# Antibody variants against an archaeal OB-fold protein

The binder, an antibody Fv, covers a surface made of β-strands, their connecting loops and a neighboring helix, where hydrophobic side chains and glycines lie among charged residues. The target is an OB-fold nucleic acid binding domain protein from Euryarchaeota.

Target sequence: MPDRFTKSPFKKVKIKEIPNEKYVSVVGAIIKKDRNDILLDDGTGQIEVVFGEDITFKEGDIVRVFGVAISGSLKGELIQDMSELDIKLYRESFDKIKSLYYK

Starting design: VH: EVQLVQSGAEVKKPGSSVKVSCKASGGTFSRMAFSWVRQAPGQGLEWMGGISIFFETANYAQKFQGRVTITADESTSTAYMELSSLRSEDTAVYYCARSEPAFYADIDSWGQGTLVTVSS VL: NFMLTQPHSVSESPGKTVTISCTRSSGSIGYFIVYWYQQRPGSAPTTVIYGHSERPSGVPDRFSGSIDSSSNSASLTISGLKTEDEADYYCQSFDSSTREVVFGGGTKLTVL

Modelled complex:
Amino acid sequence: MPDRFTKSPFKKVKIKEIPNEKYVSVVGAIIKKDRNDILLDDGTGQIEVVFGEDITFKEGDIVRVFGVAISGSLKGELIQDMSELDIKLYRESFDKIKSLYYK
Amino acid sequence: EVQLVQSGAEVKKPGSSVKVSCKASGGTFSRMAFSWVRQAPGQGLEWMGGISIFFETANYAQKFQGRVTITADESTSTAYMELSSLRSEDTAVYYCARSEPAFYADIDSWGQGTLVTVSS
Amino acid sequence: NFMLTQPHSVSESPGKTVTISCTRSSGSIGYFIVYWYQQRPGSAPTTVIYGHSERPSGVPDRFSGSIDSSSNSASLTISGLKTEDEADYYCQSFDSSTREVVFGGGTKLTVL
């Protein structure tokens, strides 16, 4: 359970569609890892994610990152491993979110 | 351990299509990615395209854009490559290649290959 | 768009060491992992180097990979050559701008 709450919800987005200076969550495969930086690819694009500390994930891991998009990069606040249940939920919620935002 | 078994050899006429299958056993299919790589007689390896099962996305080499379609069926743990408008220069061995990170560029396993012969 | 250039062929005697180069025409060779594949005649390719220097189970430690930023190249080094090492060797990298996989042209290794 997240600690009580936070600010506005992180918007689930595909990397190609990341809005600048917004709180977002993205799911991607780590295609390059360097101590506290990673490059994520979700099939639509790539984005560098910078964390304030070293992370234990490695190339090939599928992760969910919560962060703030800044000038084409993501300042990572949280990183989580993706489970099989999370995969199904991610696919379903992305389709629903995209249909809501299309106009 | 992951094994990749491809469909058998095919003989095709110019202008037709071929669909090659690649059945994966072992591992978690939803976290796999696949590349399709061909090799014409006496030639090197040529990447055609790849698919990420998790992200449900495919990407194709520019040379094959519009002629190749790469798909997967999670219920049968099978990836497919279909090449249309076949020509004699498409005669080659077609390999599926698997990646257990969900990114198709990190190839760790290869299928046995499928010979496709295009002749009149 | 970039190319990976390999020598067409190399040869060396059993017990010796050979190095096969793979030069990237544009962009840094070291940014993405360079993979190496071995293909014996009539067989499918097999992965011999993945990660910066990792070998799949069953690949002898006499196979090693390296990167040279100054020449923008990767190298596969095989020490203690054996006759079963005679094969074609391909390097592979990734083009992030097109999201395509790029193979080198291949190198035929002959063990005399």

Nothing here is measured in an assay: all structures and effects on binding are a model's predictions. Binder residues carry H: for the heavy chain or L: for the light chain, and target residues have no prefix. Numbering is sequential along each chain. The parent is the best design so far, and a mutation is carried forward only where stated.

## 1. H:F55H

Can histidine replace H:Phe55, which rests against Val27, Gly28 and Asp42 from CDR-H2?

The mutation is predicted to diminish binding sharply. No reliable pose emerges, perhaps because a smaller, more polar ring covers this patch poorly.

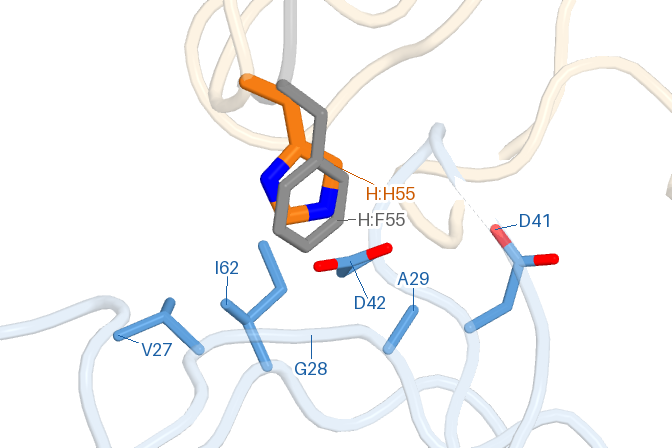
H:F55H near Val27, Gly28 and Asp42, with the old side chain gray, the new one orange and target residues blue. In every panel, a dashed line is a polar contact in that particular model; some don't hold up in repeat predictions, and the text doesn't count them.

## 2. H:T57S

H:Thr57 in CDR-H2 touches Gly43, in a target loop. What if it becomes serine?

The swap is predicted to be harmless, with no real gain. Serine still meets Gly43, so threonine's methyl group seems dispensable.

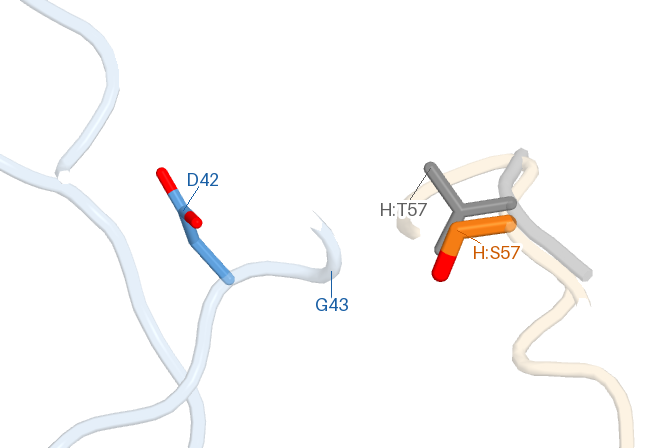
H:T57S beside Asp42 and Gly43.

## 3. L:F32Q

How does glutamine fare in place of L:Phe32, a CDR-L1 residue lying against Ile31 and Leu39?

It is predicted to boost binding greatly, and this design becomes the parent. L:Gln32 has no lasting target contact. L:Phe94 now meets Gln46, while L:Tyr31 loses its packing against Lys32, as does L:Ile33 against Glu59. Removing the ring may let the light chain settle differently, though the contacts alone do not explain so large a gain.

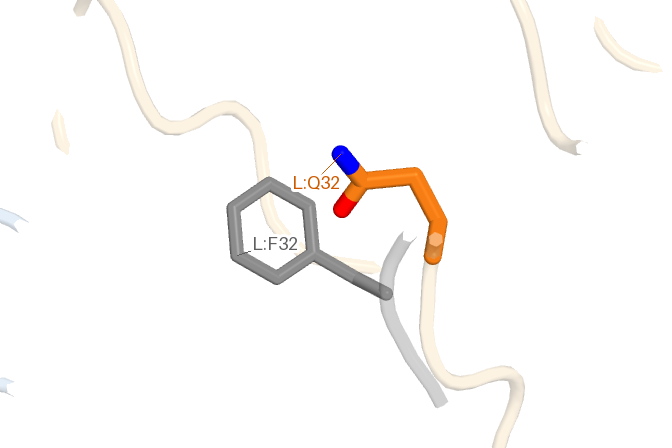
L:F32Q, with the old binder laid onto the new pose and no target residue near enough to draw.

## 4. H:T57N

What does asparagine do where H:Thr57 meets Gly43?

The mutation is computed to be unfavorable. The Gly43 contact persists, leaving the cause unclear.

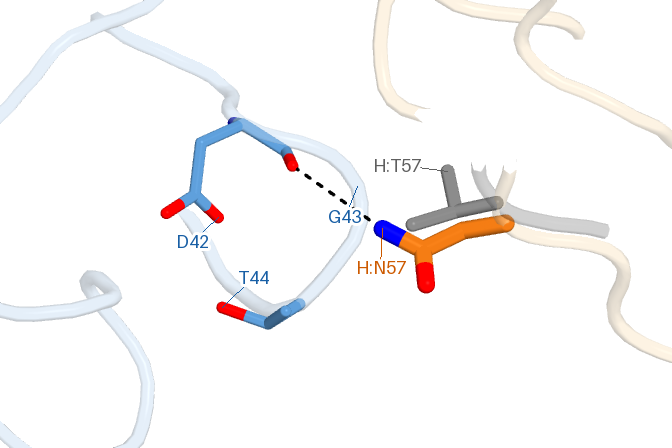
H:T57N with Asp42, Gly43 and Thr44.

## 5. H:F55I

In this parent, H:Phe55 contacts Val27, Gly28, Ala29, Asp42 and Tyr90. How does isoleucine compare?

It is predicted to be very harmful, and the binder's placement becomes uncertain. Hydrophobicity alone appears insufficient: a branched side chain probably cannot lie over the strand as a flat ring does.

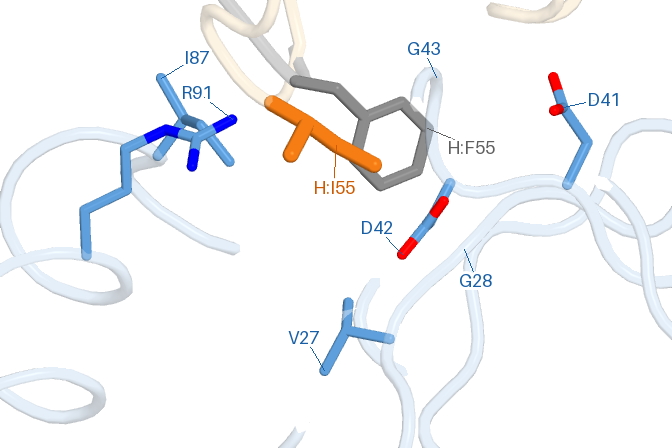
H:F55I among Val27, Gly28, Asp42 and Ile87.

## 6. H:T57L

What happens when leucine replaces H:Thr57 beside Gly43?

Predicted binding is about unchanged, and the parent stays. Leucine touches the same glycine, and its extra carbons apparently find nothing more to cover.

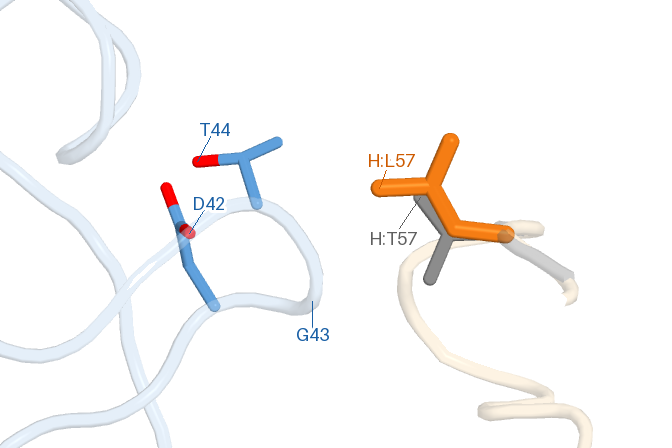
H:T57L alongside Asp42, Gly43 and Thr44.

## 7. H:E56V

H:Glu56 in CDR-H2 leans on Arg91 and sits near the similarly charged Asp95. What does valine change?

The mutation is computed to be favorable and joins L:F32Q in the parent. H:Val56 contacts Phe94, Ile97 and Lys98. H:Phe54 gains packing against Arg91, and H:Ala58 and H:Thr71 reach Tyr101. Relief of charge repulsion and added nonpolar contact may both contribute.

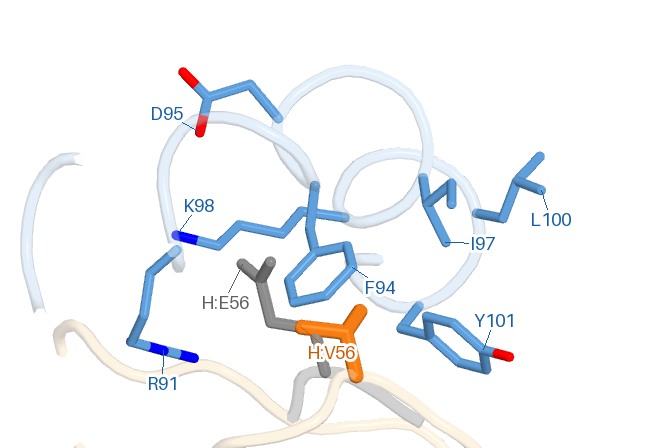
H:E56V with Arg91, Phe94, Asp95, Ile97 and Lys98.

## 8. H:D106F

H:Asp106 in CDR-H3 only grazes Ile31. How does phenylalanine fare there?

The design is computed to be strongly unfavorable and yields no dependable pose. The ring may crowd the interface, or the aspartate may support the loop's shape; its faint target contact does not settle the matter.

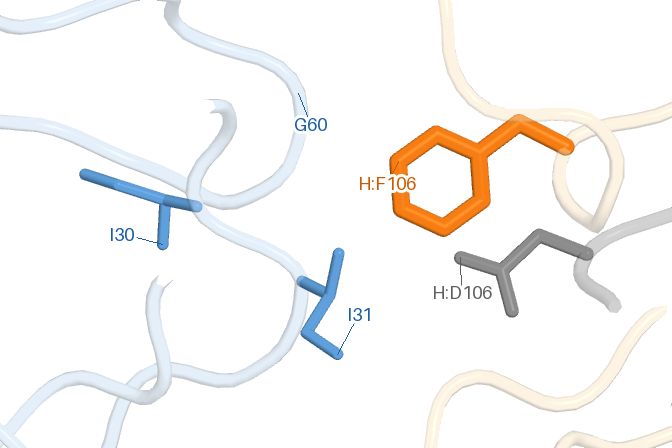
H:D106F near Ile30, Ile31 and Gly60.

## 9. H:F55Y

What if H:Phe55, against Val27, Gly28, Ala29, Asp42 and Tyr90, gains a hydroxyl group?

Tyrosine is predicted to diminish binding greatly. It touches Gly28, Asp42 and Gly43 and hydrogen-bonds to the backbones of Ala29 and Asp41, while H:Arg31 gains a hydrogen bond to the Ser83 backbone. However, the ring leaves Val27 and Tyr90, H:Phe54 loses packing against Arg91, and H:Val56 parts from Phe94 and Lys98. Accommodating the hydroxyl likely shifts CDR-H2 at a cost the new bonds cannot repay.

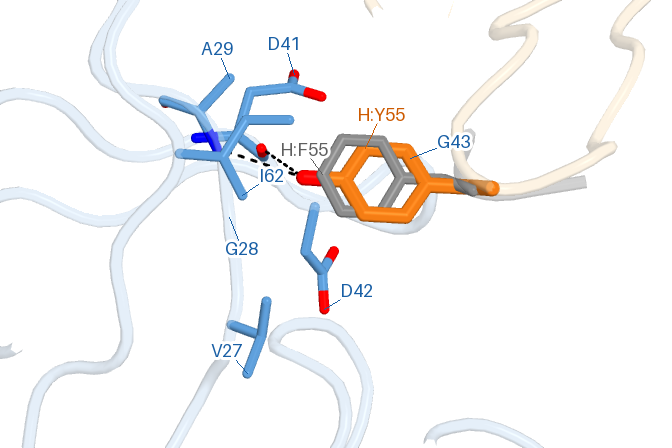
H:F55Y with Gly28, Ala29, Asp41, Asp42 and Gly43.

## 10. H:R31I

H:Arg31 in CDR-H1 brushes Ile62 and Ile87. Does isoleucine suit that spot?

The mutation is predicted to be very harmful, leaving no well-defined complex. Such light contacts do not explain the loss, although arginine's reach or charge may matter.

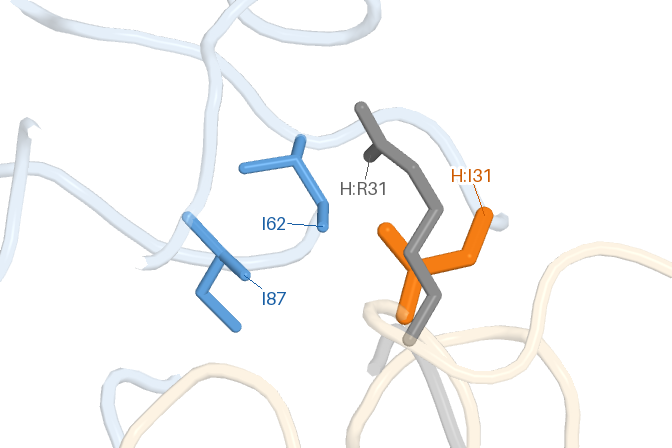
H:R31I beside Ile62 and Ile87.

## 11. H:F55H

With L:F32Q + H:E56V in place, can histidine take over from H:Phe55 against Val27, Gly28, Ala29, Asp42 and Tyr90?

Histidine is again computed to be highly unfavorable, with no trustworthy pose. The same result in two backgrounds suggests that the preference for a nonpolar ring belongs to the site itself.

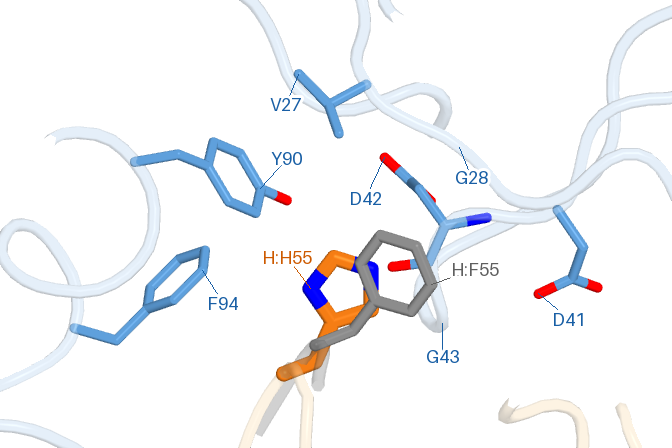
H:F55H laid onto the earlier design's pose, near Val27, Gly28, Asp42 and Tyr90.

## 12. L:R99W

L:Arg99 in CDR-L3 forms a salt bridge with Asp41, hydrogen-bonds to the Gly43 backbone and lies along Gly43 and Thr44. What does tryptophan offer?

It is predicted to diminish binding severely, and the binder cannot be placed with confidence. A rigid, neutral ring presumably cannot reproduce arginine's polar hold on this loop.

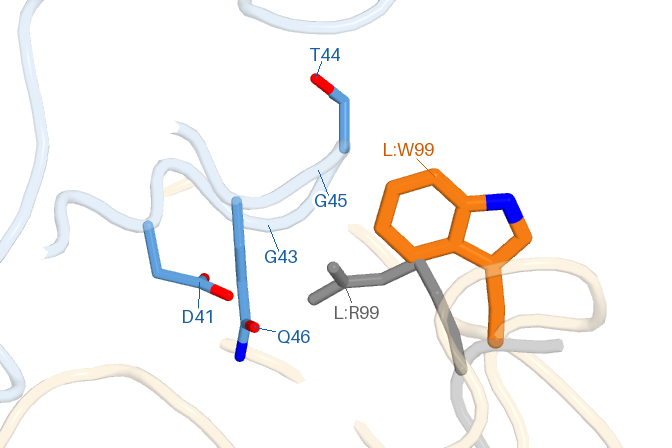
L:R99W with Asp41, Gly43 and Thr44.

## 13. L:R99D

What follows from reversing the charge of L:Arg99, the partner of Asp41, Gly43 and Thr44?

Aspartate is predicted to be very harmful too, and the pose is unresolved. It cannot form the salt bridge and probably repels Asp41.

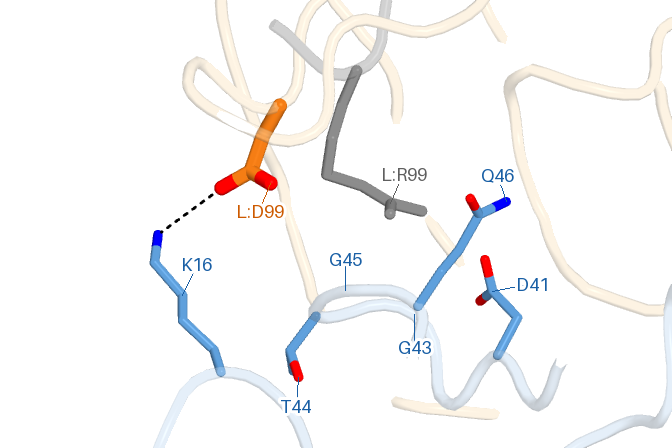
L:R99D near Lys16, Asp41, Gly43 and Thr44.

## 14. H:P101H

H:Pro101 in CDR-H3 sits against Gly60. How does histidine behave there?

The mutation is predicted to be helpful and is carried into the parent. H:His101 keeps Gly60 and also reaches Glu59. A longer, polar side chain plausibly suits this acidic edge, and removing proline may also relax the loop.

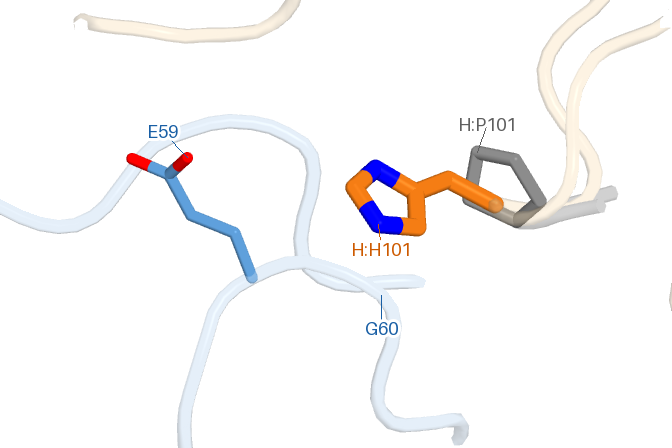
H:P101H beside Glu59 and Gly60.

## 15. H:A102M

Next along CDR-H3, H:Ala102 makes glancing contact with Ala29 and Ile62. What if it grows into methionine?

The change is computed to be unfavorable. Methionine engages both residues more fully, H:Phe54 reaches Leu85, H:Phe55 meets Gly43, and H:Arg31 hydrogen-bonds to the Ser83 backbone. These additions do not explain the setback; strain from fitting the larger side chain is one possibility.

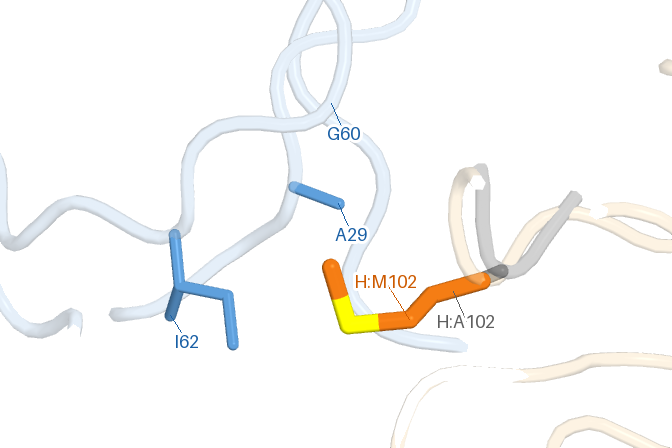
H:A102M with Ala29, Gly60 and Ile62.

## 16. L:H52R

L:His52 in CDR-L2 touches Lys32, and its backbone hydrogen-bonds to Glu59. What difference does arginine make?

The mutation is computed to be roughly neutral and is not kept. L:Arg52 trades those contacts for a salt bridge with Asp34, apparently an even exchange.

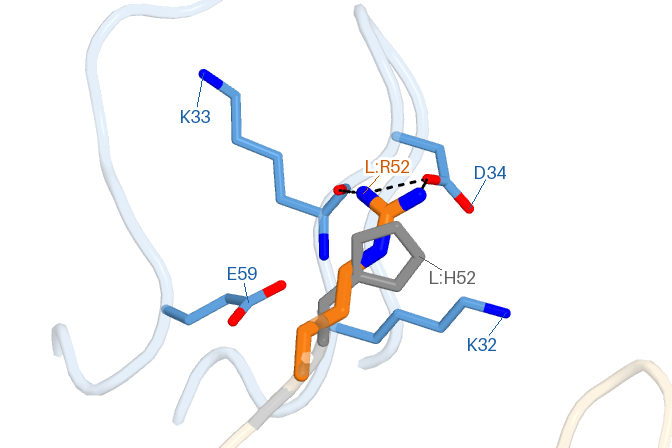
L:H52R among Lys32, Asp34 and Glu59.

## What does this target want from a binder?

The best design is L:F32Q + H:E56V + H:P101H, a combination predicted to boost binding greatly over the start.

Final design: VH: EVQLVQSGAEVKKPGSSVKVSCKASGGTFSRMAFSWVRQAPGQGLEWMGGISIFFVTANYAQKFQGRVTITADESTSTAYMELSSLRSEDTAVYYCARSEHAFYADIDSWGQGTLVTVSS VL: NFMLTQPHSVSESPGKTVTISCTRSSGSIGYQIVYWYQQRPGSAPTTVIYGHSERPSGVPDRFSGSIDSSSNSASLTISGLKTEDEADYYCQSFDSSTREVVFGGGTKLTVL

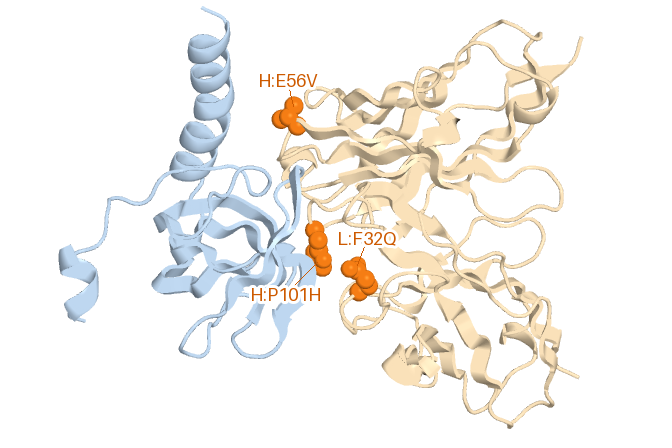
The whole final complex, with the target pale blue, the binder pale orange and side chains that differ from the start as orange spheres.

The predictions favor a nonpolar, aromatic center. H:Phe55 covers Val27, Gly28, Ala29 and Asp42, where histidine, isoleucine and tyrosine all fall far short. H:Phe54 meets Ile62 and the helix, and H:Phe103 meets Ile31 and Asp41, though neither is varied here.

Around that center, they favor complementary charge, most clearly L:Arg99 against Asp41. H:Glu74, also unvaried, pairs with Arg91. Glutamine is preferred to phenylalanine at L:32, and histidine to proline at H:101. Valine is preferred to glutamate at H:56, but its new contacts do not persist in the final model, so losing the charge near Asp95 may matter more. H:57 accepts threonine, serine or leucine, while asparagine fares worse.

The predictions argue against added bulk at H:102 and against the hydrophobic replacements tried for H:Arg31 and H:Asp106. On this modelled surface, a lightly contacting residue is not necessarily free to change, and more contacts do not necessarily make a better design.